# Fitting a minibinder to a cichlid caspase p20 domain

A lone tyrosine sits on a helix at this binding site, offering a broad aromatic ring beside a strand rich in isoleucine and valine. It belongs to the target, a caspase family p20 domain-containing protein from the cichlid subfamily Pseudocrenilabrinae. Every structure here is computed, and each verdict of stronger, weaker or unchanged binding is a prediction rather than a measurement.

Target sequence: MLPTEKELDRLRKEFVSRVSQKNLKQLLEALVTDGILNVTEESISKRVALLITNKTFDGYSTRHGAEKDEYEMHCMLADLGYDVVKCRNLTVKEIEEALQKFSKHPHLVHTDSVFVVIMSHGSLQGVCGTDCKPFEIENIYKSLNTQNCPALHNKPKVIIIQACRGGDFHSFIPEICLSFNATGHAALRGI

Starting 65-residue minibinder: MKVEKFQLSEDEVQLRITDNEGKTIKPPFKLAESVEAYVDEKDRVHIKIIDLLGDTITVIISLGD

Predicted complex (target, then binder):
């Protein structure tokens, strides 16, 4: 069966999205390689990252494809040399707790850098927990700053927020993101 | 940090990132979607990518603090 014009257009968009994700990985690799001044065998071996993936929400639509997003992000972080701590389906309070626990990770004093990644529905000033409450991006940084995490003092900190717009139906509930099988979004996450 | 954005074509953006010591970190990237980039008041680089599928990826980079 030959693909329709609509199917061809979706495949073209998926290809362009895969190229953009490859370019993002190259940007992050360049930053890690060129932006870290004191790289040693130990600091490389101690690289850790936190990856939080929210799929199922109490009041928002399910983020279909979240497992593929987690797999692809995990692979990217691992390719960059990071040992990945994974958390799934966290409320705002659980995100705070995961960040606090991560900020005490014993490798942080030895490593040269850190990634923290949250993939969820978006909110006005950050992301949502599975309880559909907003979590501000600034709180991620605060958990990793010198006051709260002296082990990371003067070390590069990279925060990545992947926010799904909830497919085609978000316009009537801006505080509640709705998603119906994000179109090429799921295919991009499958790369 | 300092970030400069160069629109090379309709679908191609280059970023130049300079740290506080004046060292240029210049990613050789081609981004096919909308790219916004700035440095905030706390000297963090923000890069926001809106892909052709409508999703956003926000990267925030801090070298110090």
């Amino acid at each position: 069966m030959l693909p329709t014009e609509k199917e061809l257009d979706r495949l073209r968009k998926e290809f362009v999205s895969r190229v953009s994700q490859k370019n993002l990985k190259q940007l992050l690799e360049a930053l890690v390689t060129d932006g870290i001044l004191n790289v040693t065998e130990e600091s490389i071996s101690k690289r850790v990252a936190l990856l939080i993936t929210n799929k199922t929400f109490d009041g928002y639509s399910t983020r279909h494809g979240a497992e593929k997003d987690e797999y692809e992000m995990h692979c990217m972080l691992a390719d960059l040399g990071y040992d990945v701590v994974k958390c799934r389906n966290l409320t705002v309070k659980e995100i705070e707790e995961a960040l606090q626990k991560f900020s005490k990770h014993p490798h942080l004093v030895h490593t040269d850098s850190v990634f923290v990644v949250i993939m969820s529905h978006g909110s006005l000033q950050g992301v949502c927990g599975t309880d559909c409450k907003p979590f501000e991006i600034e709180n991620i940084y605060k958990s990793l700053n010198t006051q709260n995490c002296p082990a990371l003092h003067n070390k590069p900190k990279v925060i990545i927020i992947q926010a799904c717009r909830g497919g085609d139906f978000h316009s009537f509930i801006p505080e509640i993101c709705l998603s119906f099988n994000a179109t090429g979004h799921a295919a991009l996450r499958g790369i | 940090m300092k970030v400069e954005k160069f629109q090379l074509s309709e679908d191609e953006v280059q970023l130049r990132i300079t740290d506080n010591e004046g060292k240029t970190i210049k990613p050789p990237f081609k981004l096919a979607e909308s790219v916004e980039a700035y440095v905030d008041e706390k000297d963090r680089v923000h890069i926001k990518i809106i892909d052709l599928l409508g999703d956003t990826i926000t990267v925030i980079i801090s070298l110090g603090d």

In the starting model, binder residues 56 to 62 form a strand that pairs with target K157 to A163 and reaches the tyrosine, Y141. Other binder residues lie against the target's N-terminal helices. Each round makes substitutions in the best design so far and is compared with it.

## Round 1: I25T/V59E

Binder I25, on a separate strand, rests against target L31 and D34, while V59, in the pairing strand, touches target I160.

The pair is strongly disfavored by the calculation, and the starting design stays. The variant cannot be placed reliably on the target. Both substitutions make hydrophobic contact positions more polar, and burying a glutamate against isoleucine would probably be especially costly.

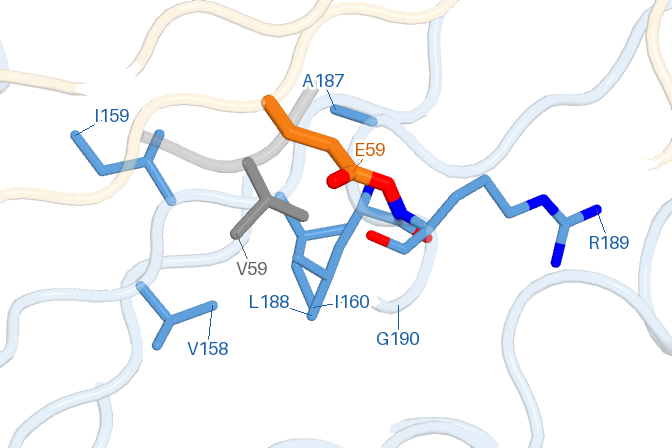
V59E near target V158, I159 and I160, with the old side chain in gray, the new one in orange and target residues in blue. Throughout, dashed lines are the polar contacts of just the one model drawn; some don't hold up in repeat predictions, and the text doesn't count them.

## Round 2: F29R/I57Q/L63M

Binder F29 lies across target N23, Q26 and L27. I57, in the pairing strand, meets target L24, and loop residue L63 touches target P156.

The calculation disfavors this set, so it is dropped. No dependable pose emerges. Losing hydrophobic packing at 29 and 57 is a plausible cause, though the three effects cannot be separated.

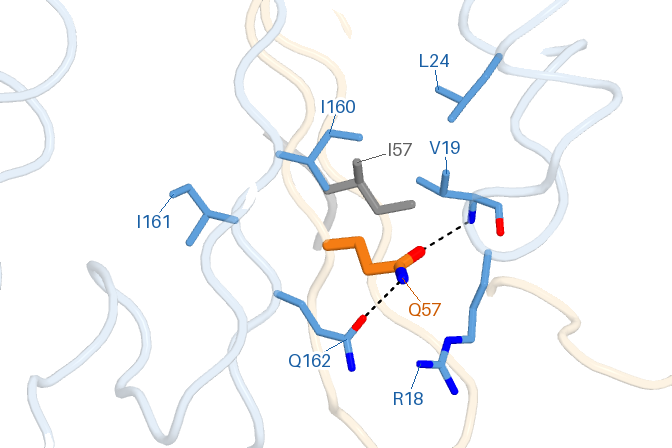
I57Q with target V19, L24, I160 and Q162.

## Round 3: K30L/S62D/L63E

Binder K30 hydrogen-bonds through its backbone to target N23. S62 ends the pairing strand, touching target Y141 and pairing with target K157, and L63 sits on target P156.

This combination is strongly favored and becomes the best design so far. The binder shifts: L30 packs against target N23, D62 keeps the serine's contacts, and E63 only grazes target N154, K155 and P156. Binder I25 gains target A30 and P28 gains target Q26, while F29 loses target N23. The new acids may suit the nearby target lysines, but neither forms a modelled salt bridge, and the repositioning may matter as much.

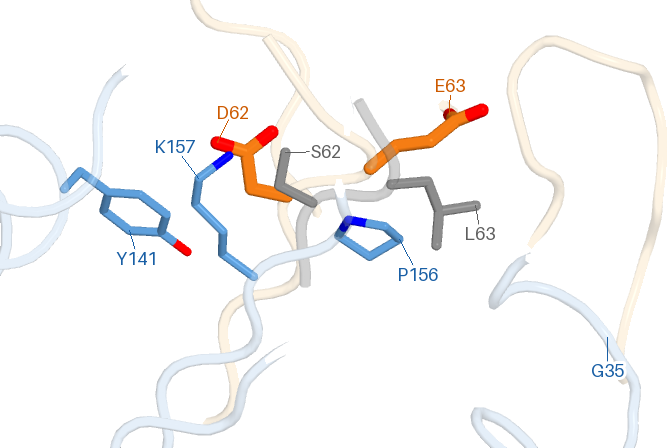
S62D and L63E beside target Y141, P156 and K157.

## Round 4: L30I/L31F

Binder L30 leans on target N23. The binder's L31, in the following loop, now touches target V19 and makes a backbone hydrogen bond to N23.

Favored by the calculation, both substitutions are carried forward. I30 packs as leucine did, and F31 keeps the backbone bond without clear packing on target V19. Binder D55 loses a hydrogen bond to the backbone of target R165. These contacts do not explain the gain.

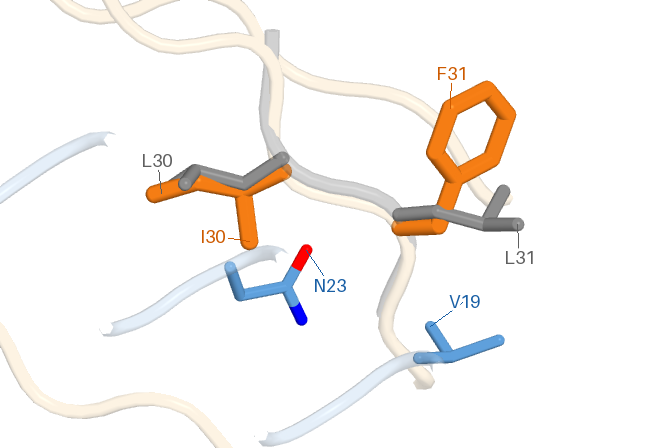
L30I and L31F next to target V19 and N23.

## Round 5: T56V/I61E

Both positions belong to the pairing strand. Binder T56 pairs backbone to backbone with target A163, and I61 nestles against target L31 and V158.

The result is strongly disfavored and discarded, with no trustworthy pose. Valine could still make the backbone bond, so the likelier culprit is the charge placed between two hydrophobic target side chains.

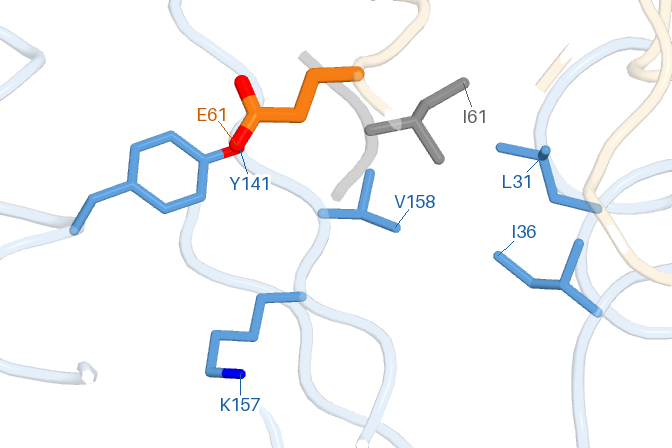
I61E, with the variant laid onto the earlier pose, near target L31, I36 and V158.

## Round 6: I49L/D51E/D65E

Binder I49 brushes target N23, and D51, on the same strand, touches target V16 and hydrogen-bonds to target S20. The terminal D65 bonds to target T146 and H153 and forms a salt bridge with target K157.

Conservative as they look, these substitutions are disfavored and left behind. L49 changes little. E51 keeps target S20 but leaves V16, and E65 bonds to target T146 and N154 without the salt bridge. An extra methylene may carry each carboxylate past its best position.

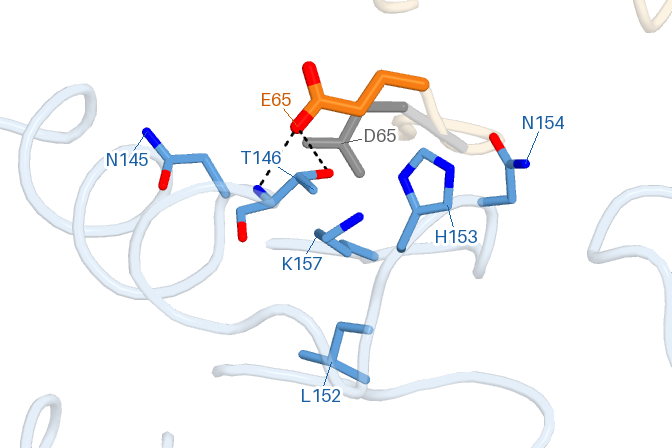
D65E among target T146, H153, N154 and K157.

## Round 7: K26M/R44K/D55E

Binder loop residue K26 has no lasting target contact. R44, on a strand, forms a salt bridge with target E138 and lies against target Y141, while D55 touches target C164.

The calculation strongly disfavors the trio, and none is kept. The pose is too uncertain to read. Lysine preserves the charge at 44 but lacks arginine's flat guanidinium group, which may matter beside a tyrosine ring. The longer acid at 55 could also contribute.

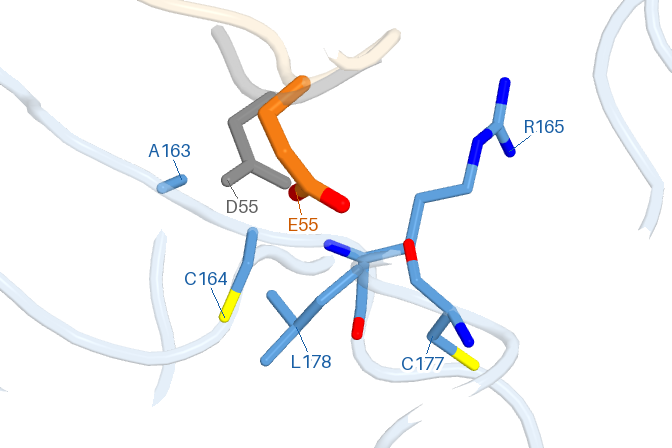
D55E, with the variant laid onto the earlier pose, near target A163, C164 and R165.

## Round 8: P28T/D55N

Binder P28, in a strand, packs against target Q26. D55, at the start of the pairing strand, still touches target C164.

This pair is favored, giving a new best design so far. T28 makes a backbone hydrogen bond to target Q26, and N55 bonds to the backbone of target R165. Binder F29 settles onto target N23 and L27, and the backbone bond to N23 passes from F31 to I30. Both substitutions add hydrogen-bond donors, a backbone NH that proline lacks and a side-chain amide, which may explain the gain.

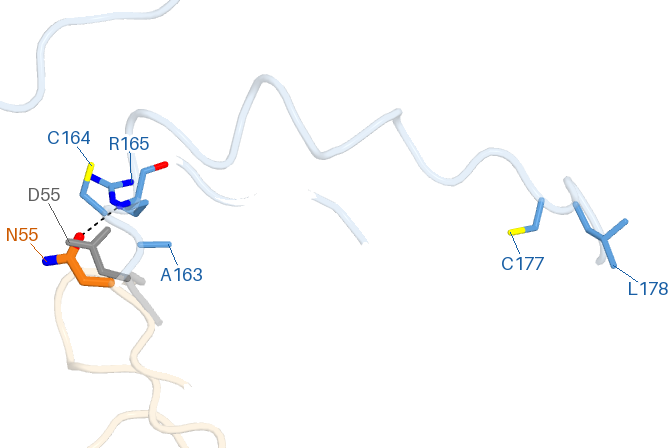
D55N beside target A163, C164 and R165.

## Round 9: M1L/L53I

Binder M1 skims target I36. L53, in a loop, packs against target K13 and V16 and bonds through its backbone to target R165.

The calculation finds little difference, so the best design so far stands. L1 has no persistent contact, and I53 keeps only target V16. The lost contacts appear to contribute little.

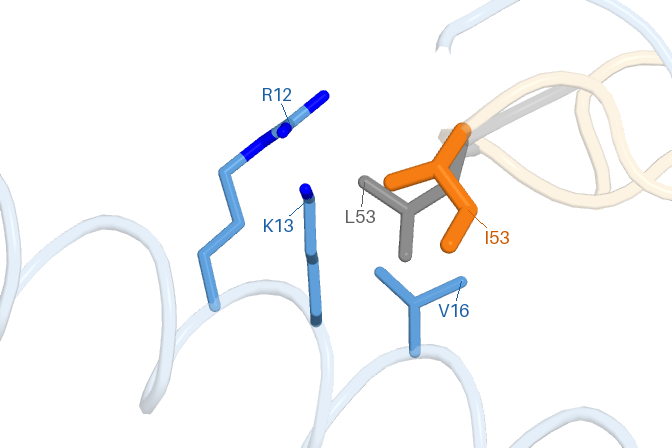
L53I facing target R12, K13 and V16.

## Round 10: F29H/I60F/D65S

Binder F29 covers target N23 and L27. I60 packs against target I137 and Y141 and pairs with target I159, while D65 holds target T146 and K157.

These substitutions are strongly disfavored and set aside. The pose moves, H29 only brushes target N23 and Q26, and S65 makes no lasting contact. F60 still touches target Y141 but loses I137 and pairs with K157 instead of I159. The bulky ring may push the strand out of register, although the losses at 29 and 65 could matter too.

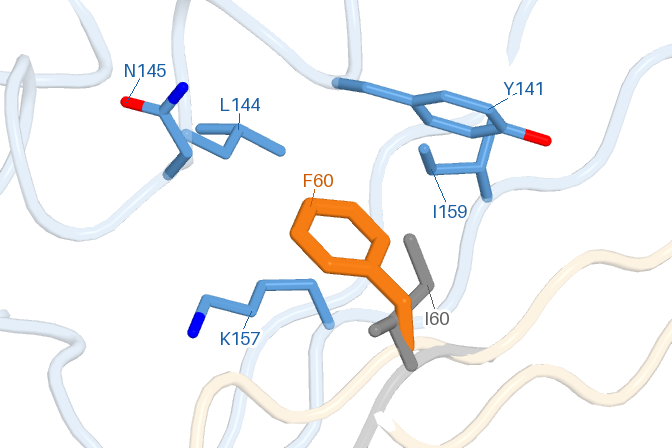
I60F, with the old binder laid onto the new pose, near target Y141, K157 and I159.

## Round 11: I25L/K26R

Binder I25 fits against target A30, L31, D34 and I36. Its neighbor K26 has no regular partner.

The pair is about neutral in the calculation and is not adopted. L25 reaches the same target residues, and R26 stays free. This patch seems to accept either aliphatic shape.

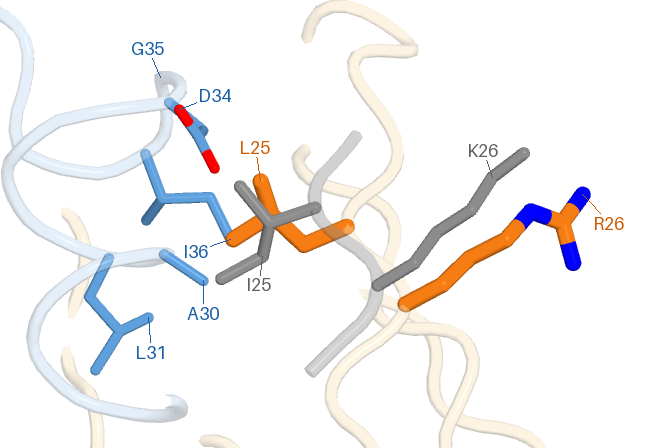
I25L and K26R near target A30, L31, D34 and I36.

## Round 12: F29M/F31V/D51T

Binder F29 rests on target N23 and L27, F31 lightly touches target F15 and V19, and D51 meets target V16.

Strongly disfavored, this variant goes no further. In a shifted pose, M29 loses target L27, V31 packs on target V19, and T51 moves to target S20. Binder P27 and T28 also lose their earlier contacts. As in round 10, replacing F29 accompanies disruption of its neighbors, suggesting that the phenyl ring steadies this segment.

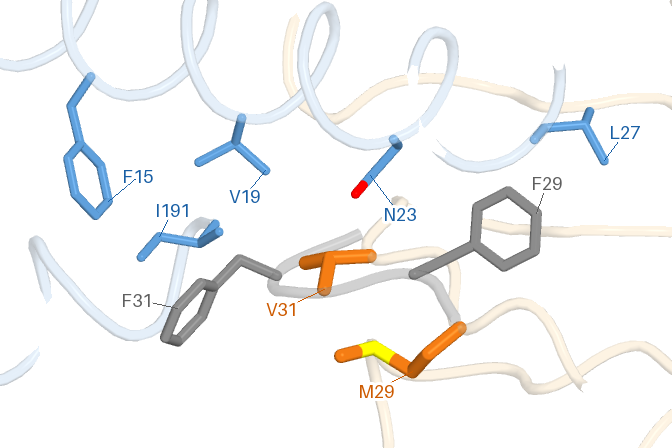
F29M and F31V near target F15, V19, N23 and L27.

## Round 13: P27D/R44P/E63N

Binder loop residue P27 sits on target L27. R44 engages target E138 and Y141, and E63 grazes target N154 to P156.

The calculation disfavors the set, leaving the best design so far unchanged. D27 and P44 have no stable partners, while N63 packs against target P156. The binder shifts, and its D11 gains a salt bridge with target R12. That apparently fails to offset the lost contacts, and proline may also distort the strand at 44.

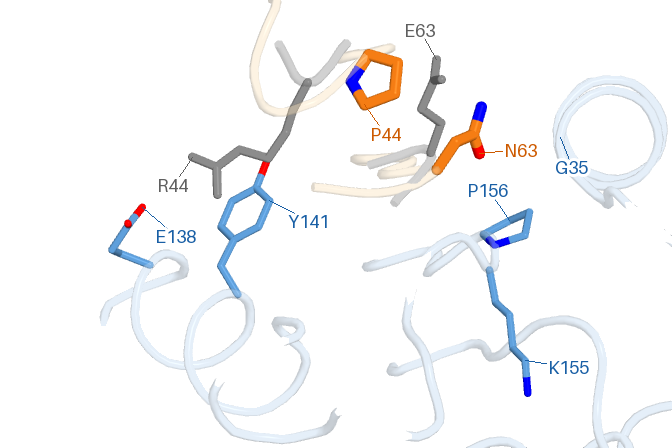
R44P and E63N with target E138, Y141, K155 and P156.

## Round 14: P27Y/I30H/N55E

Binder P27 touches target L27, I30 packs on target K22 and bonds to N23, and N55 bonds to the backbone of target R165.

Together they are strongly disfavored and are not retained. Y27 makes extensive contact with target N23, Q26 and L27, but the pose shifts and binder T28 loses its bond to Q26. H30 gives up target K22, and E55 trades the R165 bond for contact with target C164. One residue's added contacts need not improve the whole predicted interface.

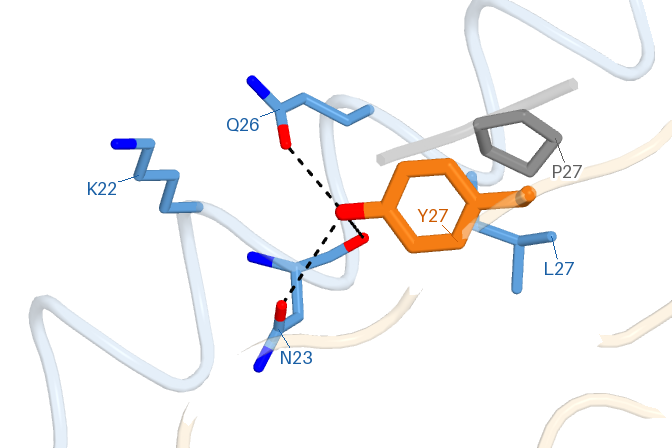
P27Y against target K22, N23, Q26 and L27.

## Round 15: M1Y/L52Y

Binder M1 barely reaches target I36. L52, in a loop, packs against target V16 and makes a backbone hydrogen bond to target R12.

The two tyrosines are disfavored by the calculation and dropped. Y1 packs on target I36, while Y52 leaves the helix for target I173 and P174. The ring may be too large for the leucine's place.

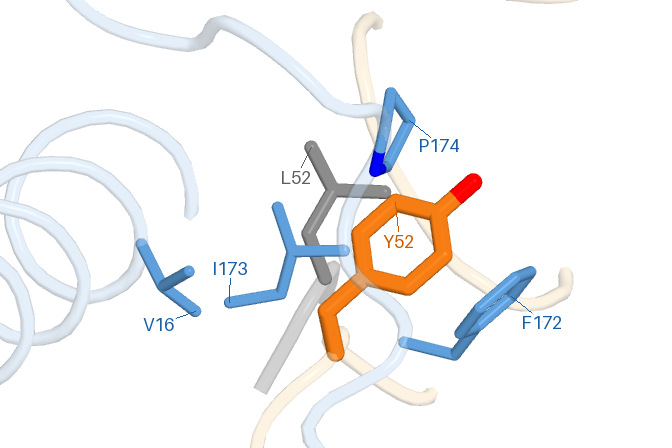
L52Y with target V16, F172, I173 and P174.

## The resulting design

The best design overall comes from round 8 and carries P28T/K30I/L31F/D55N/S62D/L63E. The calculation strongly favors it over the start, and its interface is predicted with confidence.

Final sequence: MKVEKFQLSEDEVQLRITDNEGKTIKPTFIFAESVEAYVDEKDRVHIKIIDLLGNTITVIIDEGD

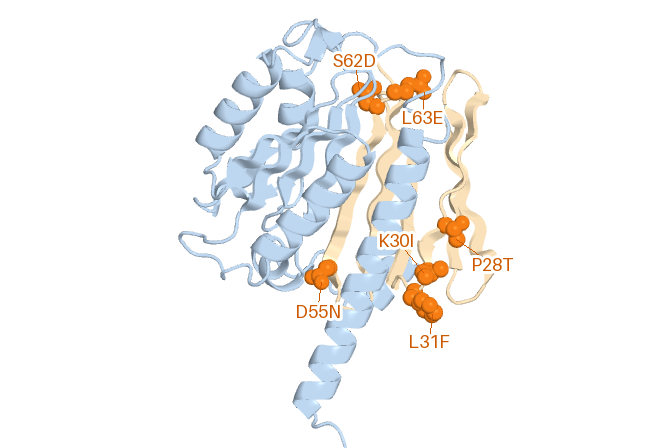
The final complex, with the target in pale blue, the binder in pale orange and side chains that differ from the start as orange spheres.

## What this target wants

Every round changed several positions, so preferences for single residues remain inferences. Above all, the predictions favor a strand paired with target K157 to A163, with aliphatic side chains at binder 57, 59, 60 and 61. Variants with a polar residue at 57, a charge at 59 or 61, or a ring at 60 were all disfavored.

Against the target's N-terminal helices, the predictions favor isoleucine or leucine at binder 25, proline at 27, phenylalanine at 29, an aliphatic residue at 30 and leucine at 52. Threonine at 28 and phenylalanine at 31 also belong to favored variants.

The polar contacts appear sensitive to shape as well as charge. The calculations prefer arginine at binder 44 for target E138 and Y141, asparagine at 55 for the backbone of target R165, and aspartate at 65 for target T146 and K157. Acids at 62 and 63 fit the favored pose. Lengthening the acids at 51, 55 or 65 to glutamate, or replacing R44 or F29, appears only in disfavored designs and is best avoided.